User: The target is a TfoX/Sxy family protein from Hyphomicrobiales: MSASEGFIELLKDSLRGLGPVSVRRMFGGAGVYADGVMFGLIAEDTFYLKADAATKGAFEAEGLPPFAYESHGRTVAMSYWRIPERLLDDPDEMLSWARAALDVARRTSRRPSPRARAAKTRGRG

The starting minibinder is: MDLDKVGKIVKNMSDDEKVEYLKKLIREAVAAGDYSGAKQLIYFVINNEMSSVERRLMEQLGPLFKQ

Predicted structure:
């Protein structure tokens, strides 16, 4: 079990200024959601926040790594970065970082285009 | 689980097809006791899938996570 109830309670309390937050357990830990959008990840009682090229610098400046998993002997880094531990004791700073993560998550959760042109197969991956 | 192969297979699927296929694979991995493979599939979904596919999978697989 990679996301204890005590840790989840601590995080929800720290994040209450963000509005309604839900946590959904999964095999590797838990996903942390606001407005149906996953902006955080819990693994081994460690909290990770969604980041992109514009926001990951804050994590890198503190020497904090992205969450990574192994696949067929390869390490695959995810776009969720470990928070500084001080945020667990600083709700105002936690909220600042969490809002940035939610903004990133909203940008990356775009829906597929509803329009399909009549063009035949295109090699877009 | 061969995630490169899974990625190629789902690349041409609709969202509905992705949900059904990935759900089946995760359930099969759990049934076989391959919890490492199931975990890898979950992280693959989170890292590579649209929010709607990810959410639907996590919702529908919730009972498996509570064991």

Where do they meet?

Expert: Binder helix 3 lies against a largely hydrophobic patch formed by target M26, F27, M38, F67, Y69, M78 and Y80. The binder's N-terminus reaches target H72 and R74, and its C-terminal loop covers target R25 to F27. All structures and outcomes here are computed, with no measurements behind them.

User: What about Y43W with F65Y? In helix 3, Y43 hydrogen-bonds to the target's G28 backbone and touches its F67, Y69 and M78. Loop residue F65 covers target R25 to F27.

Expert: Computed binding holds steady, so the starting design remains the template. W43 loses the hydrogen bond but reaches target M26 and L41. Y65 keeps only target F27, adding a backbone hydrogen bond. Gains and losses may cancel.

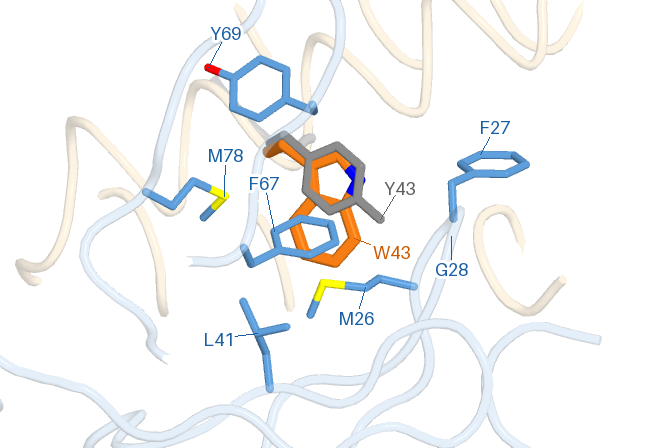
Y43W by target M26, L41 and Y69, with the old side chain gray, the new one orange and target residues blue. Dashes in these pictures mark polar contacts in a single prediction; only those that persist from model to model count as bonds in the text.

User: And A38S, where helix 3 meets target F27?

Expert: Computed binding is about the same. Serine still touches the ring, probably because it is nearly as small as alanine.

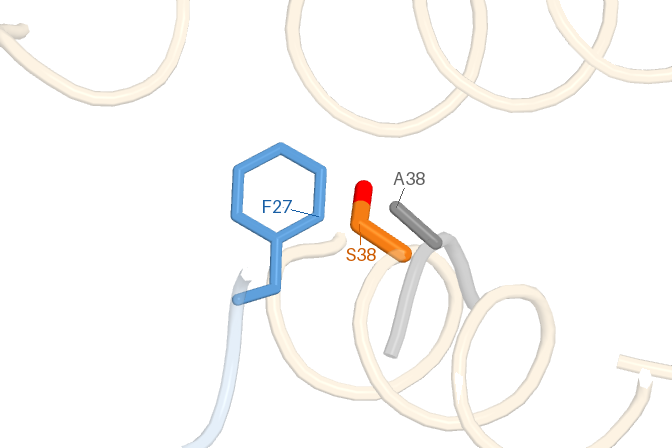
A38S beside target F27.

User: What do K11E and Q40R do? K11 in helix 1 has no lasting target contact, while Q40 in helix 3 hydrogen-bonds to the target's E70 backbone.

Expert: They leave computed binding level. E11 stays off the target and R40 only grazes target E70, so that hydrogen bond seems dispensable here.

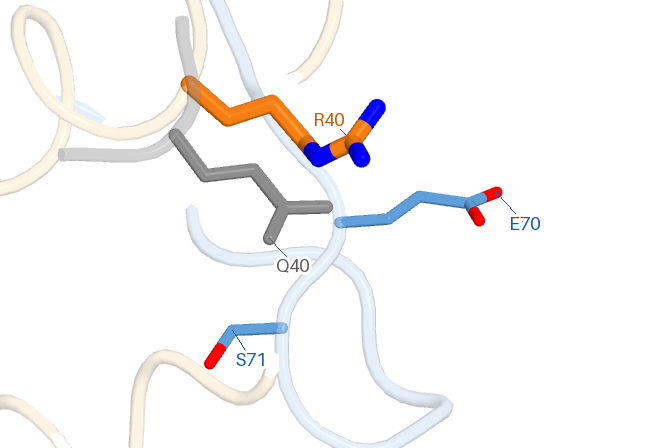
Q40R near target E70 and S71.

User: M58 in helix 4 brushes target R24, M26 and Y33. How does M58L fare?

Expert: Computed binding hardly moves, and the template stays. Leucine settles against target R24, apparently an adequate hydrophobic replacement.

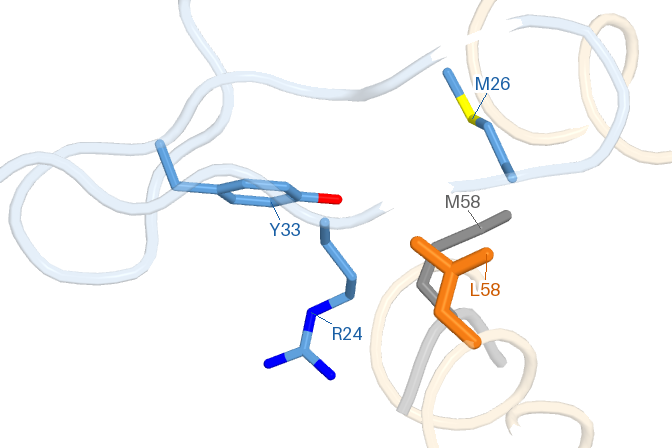
M58L with target R24, M26 and Y33.

User: What about N47E, in helix 3 against target M78?

Expert: Computed binding goes up, and this variant becomes the template. E47 keeps that contact and hydrogen-bonds to both the backbone and side chain of target S79. The longer reach and strong acceptor character of glutamate probably suit this loop. Binder Q40 and R55 also gain hydrogen bonds, to target S71 and G36 respectively.

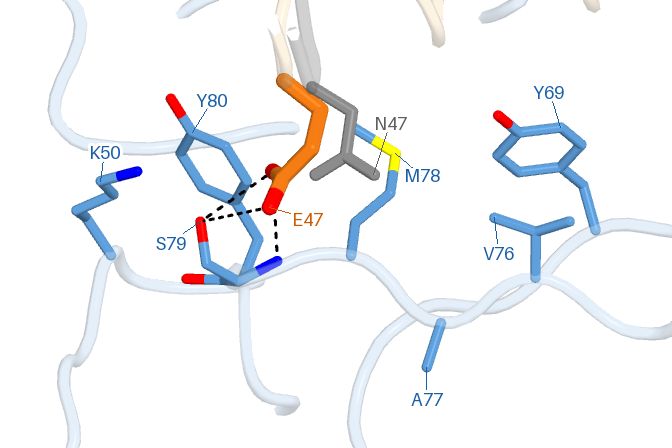
N47E near target K50, M78 and S79.

User: Suppose E47D alters that S79 partner, and Q40K replaces the glutamine touching target Y69, E70 and S71?

Expert: Computed binding goes down. D47 keeps its hydrogen bonds but no longer nestles against target S79, and K40 loses target S71. Either the shorter acid or the new positive charge could be responsible.

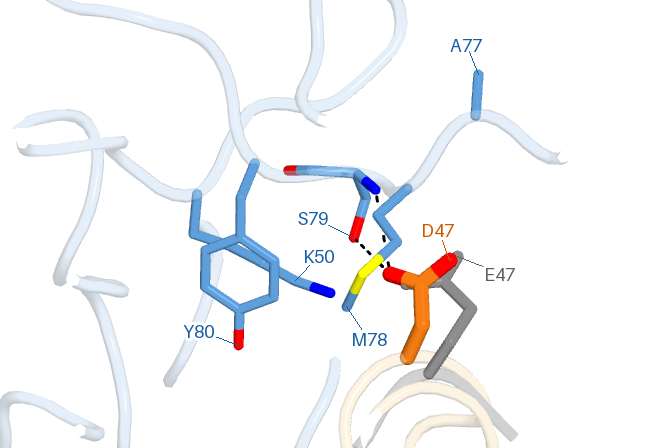
E47D near target K50, M78 and S79.

User: How about E59D with F65I? E59 in helix 4 skims target R24, and F65 rests on target M26 and F27.

Expert: Computed binding goes up, and both substitutions join the template. D59 forms a salt bridge with target R24, to which binder M58 adds a backbone hydrogen bond. I65 keeps its contacts and pairs its backbone with that of target F27. A better placed charge and a more compact hydrophobe may both help, though their effects cannot be separated.

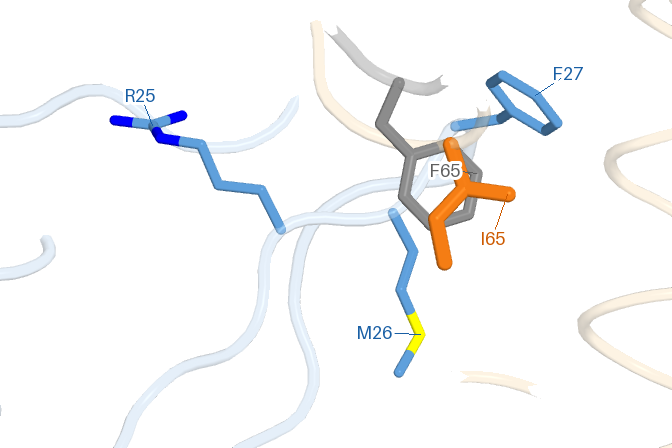
F65I against target R25, M26 and F27.

User: What of Q40R with K66Y? Q40 still meets target Y69, E70 and S71, while loop residue K66 grazes target R25.

Expert: This pair sends computed binding down. Y66 leans on target R25, but R40 lacks glutamine's hydrogen bonds. Q40R was tolerated before the bond to target S71 appeared, so its cost may depend on the template, or K66Y may be at fault.

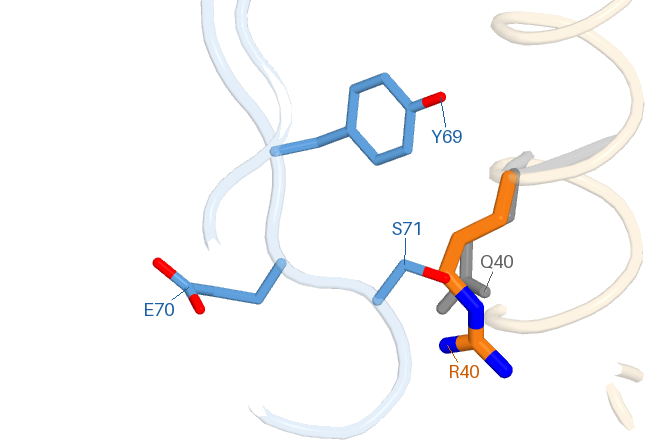
Q40R beside target Y69, E70 and S71.

User: And G7A with F44T? G7 in helix 1 makes no persistent target contact, and F44 in helix 3 just brushes target Y69.

Expert: Computed binding goes down sharply. The new residues' own contacts are unchanged and do not explain it. Binder L3 loses target Y69 and binder I42 loses target M26, perhaps reflecting disturbed packing within the binder.

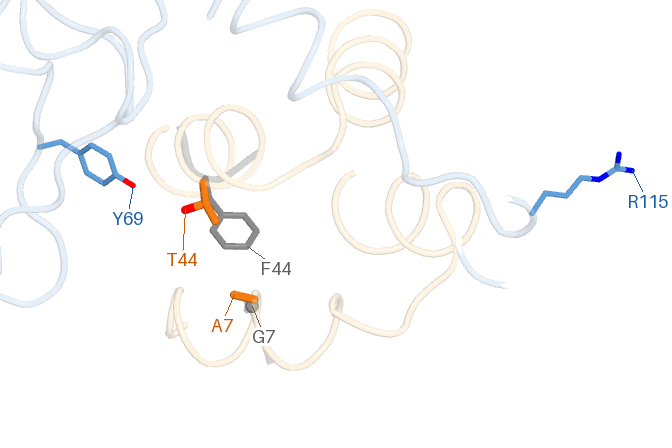
F44T and G7A with target Y69 and R115.

User: What happens with D2S and I46Q? D2 in the N-terminal loop touches target H72, and I46 in helix 3 sits among target M38, M78 and Y80.

Expert: Computed binding goes far down, and the binder cannot be placed reliably. A polar amide in a hydrophobic pocket is the likelier cause, although D2S may contribute.

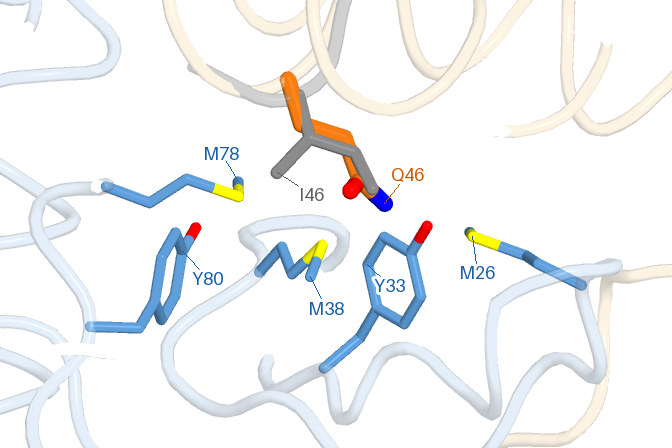
I46Q overlaid on the template's pose, among target M38, M78 and Y80.

User: What if F44T, near target Y69, comes with D59L, at the salt bridge to target R24?

Expert: Computed binding goes down steeply. T44 still skims Y69, and L59 touches R24 but cannot pair with its charge. That loss may matter, but F44T now features in two large drops, suggesting that the ring supports the binder's shape.

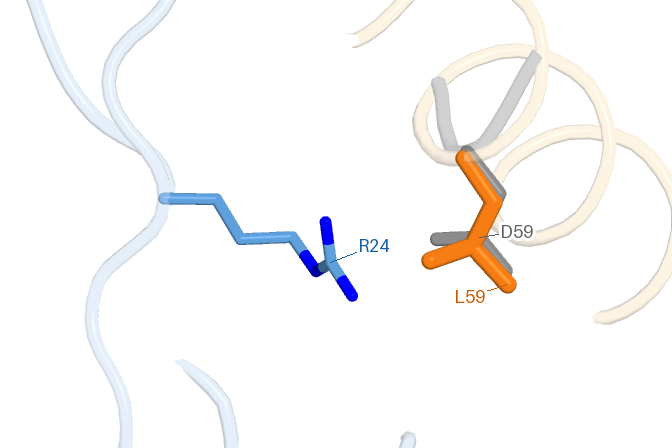
D59L beside target R24.

User: How do M1P and K66E fare in the terminal loops? M1 has a backbone hydrogen bond to target S71, and K66 lightly touches target R25.

Expert: Computed binding goes up, and the template takes both. The backbone of P1 bonds to target H72, while E66 lies against target R25. Proline may steady the terminus and glutamate may suit the nearby positive charge; either could explain the gain.

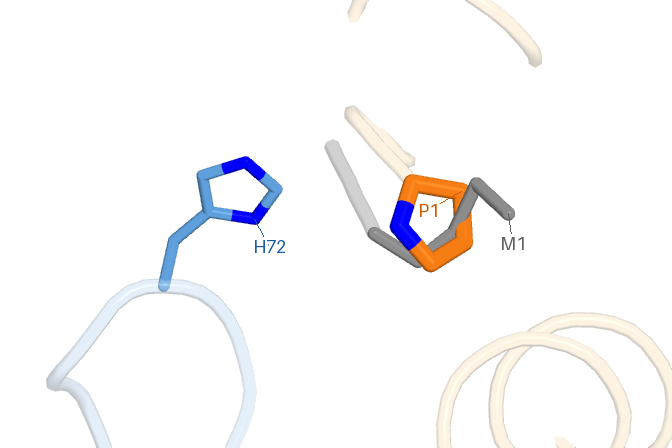
M1P next to target H72.

User: A38 and K39 in helix 3 both touch target F27. What about A38V with K39M?

Expert: Computed binding goes down a long way. Both still meet F27, and M39 adds target G28, but the binder shifts and its V30 loses F27. The bulkier valine may crowd the ring, though losing lysine's charge could also matter.

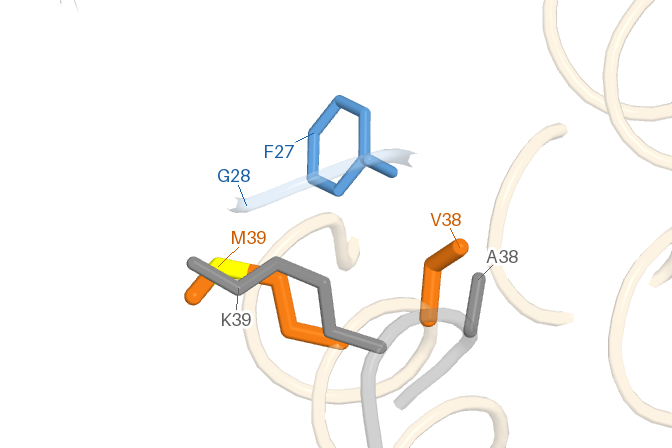
K39M and A38V by target F27 and G28.

User: And L3I with M50P? L3 in helix 1 rests on target Y69, and loop residue M50 grazes target S109 and R110.

Expert: Computed binding goes up, making this variant the template. I3 moves to target S71 with a backbone hydrogen bond, although binder Q40 loses its own bond there. P50 scarcely reaches target S109, so any benefit from it may come from stiffening the loop before helix 4.

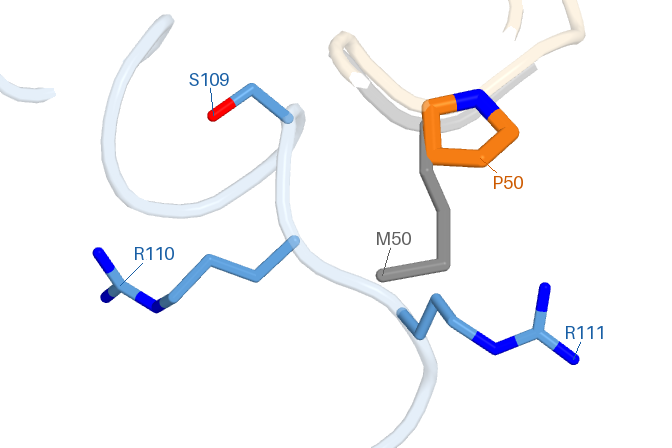
M50P near target S109, R110 and R111.

User: What if I3L reverses that substitution at target S71, together with G7A, which lies off the interface?

Expert: Computed binding is essentially unchanged, and the template keeps I3 and G7. L3 returns to target Y69, and A7 finds no partner. This points indirectly to M50P for the preceding gain, and to F44T for the drop seen with G7A.

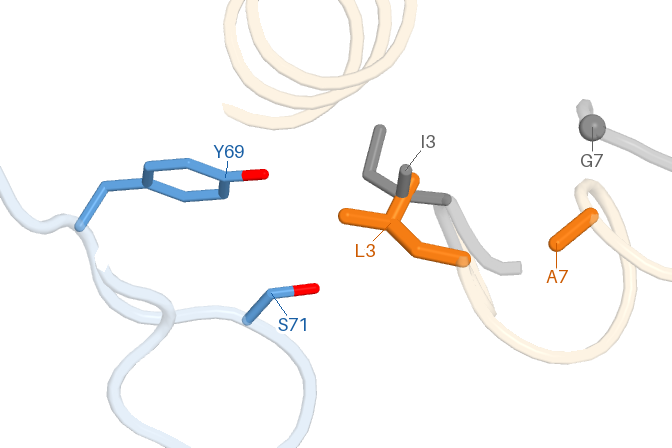
I3L and G7A with target Y69 and S71.

User: How about K8E with M58S? K8 in helix 1 has no regular target partner, whereas M58 now lies against target R24 and M26.

Expert: Computed binding goes down. E8 stays free, and S58 keeps R24, but both it and binder I65 lose target M26. Serine is probably too small and polar to cover that methionine.

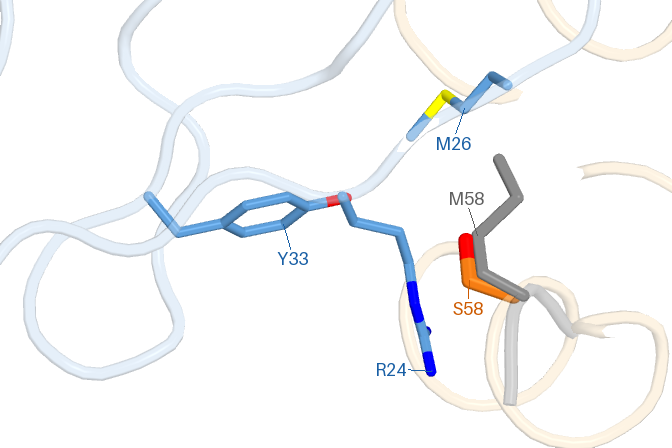
M58S with target R24, M26 and Y33.

User: S51 in helix 4 skims target G36, V37 and S109. What does S51P do?

Expert: Computed binding stays level, so S51 remains. Proline sits against target S109 and is probably tolerated because it falls at the start of the helix.

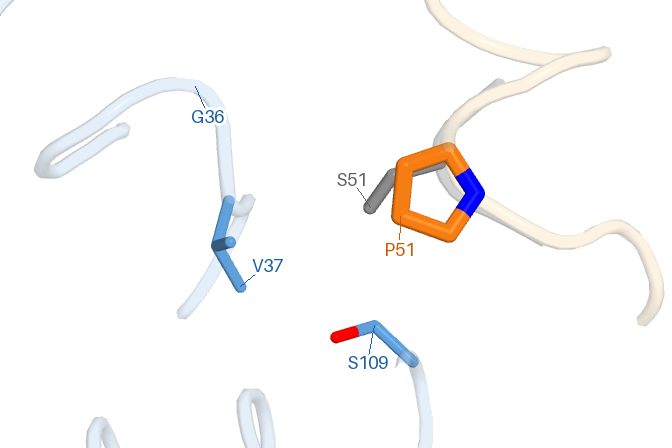
S51P near target G36, V37 and S109.

User: And P1R with E47P? P1's backbone now bonds to target S71, while E47 engages target M78 and S79.

Expert: Computed binding goes down heavily, leaving no trustworthy model of the complex. Proline at 47 removes the carboxylate and may distort helix 3, but an effect of P1R cannot be excluded.

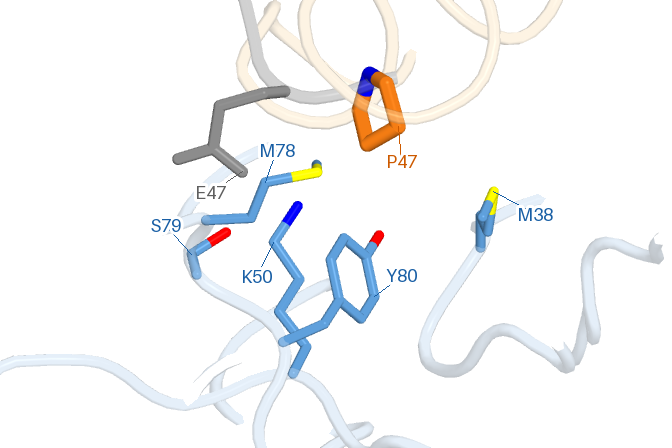
E47P near target M78, S79 and Y80.

User: What about K8E with S36N, in helices 1 and 3? Neither old residue has a stable target contact.

Expert: Computed binding shows no real change, and neither substitution is kept. The new residues also stay off the target, which makes M58S the likelier cause of the earlier drop with K8E.

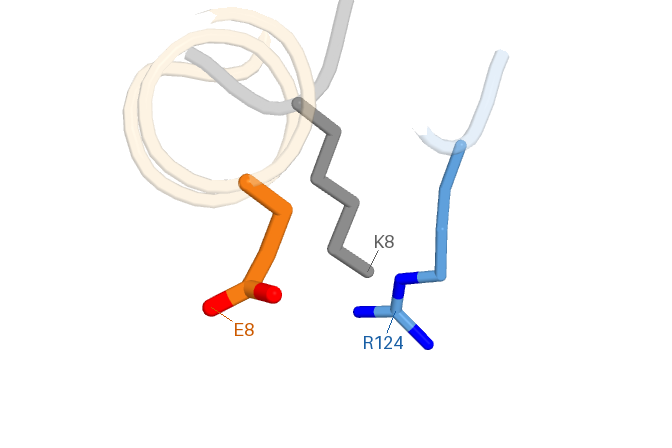
K8E with target R124.

User: Which design comes out best?

Expert: The current template, carrying M1P, L3I, N47E, M50P, E59D, F65I and K66E. Its computed binding is far above that of the start, and its interface is predicted with confidence.

Its sequence is: PDIDKVGKIVKNMSDDEKVEYLKKLIREAVAAGDYSGAKQLIYFVIENEPSSVERRLMDQLGPLIEQ

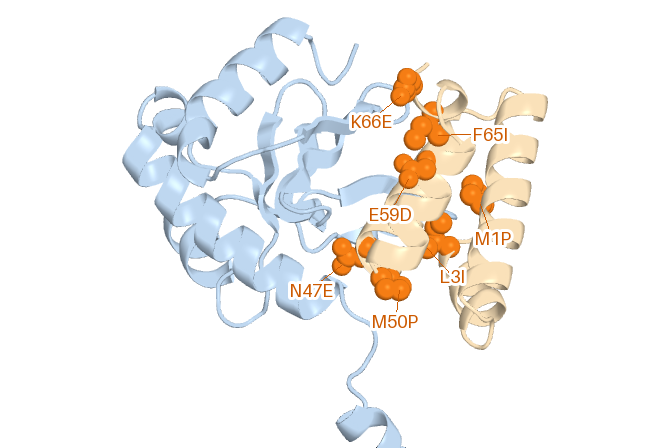
The final complex, with the target pale blue, the binder pale orange and the substituted side chains as orange spheres.

User: What does this target want from a binder?

Expert: The predictions favor a hydrophobic center. Binder I42, Y43 and I46 cover the target's methionines and aromatic rings, while binder I26, V30, A38 and K39 surround target F27. A sizeable hydrophobe suits binder position 58, and I65 supplies both nonpolar contact and backbone pairing.

Around that center, they favor well placed acids: binder E47 at target S79, the only gain isolated to one substitution, along with binder D59 at target R24, D4 at target R74 and E66 near target R25. Proline suits binder loop positions 1 and 50.

They disfavor polar replacements at binder positions 44, 46 and 58, proline at 47, leucine at 59, and valine at 38 with methionine at 39. Positive charge at 40 brings no predicted benefit. These cautions come from paired substitutions, so blame on any single position remains an inference.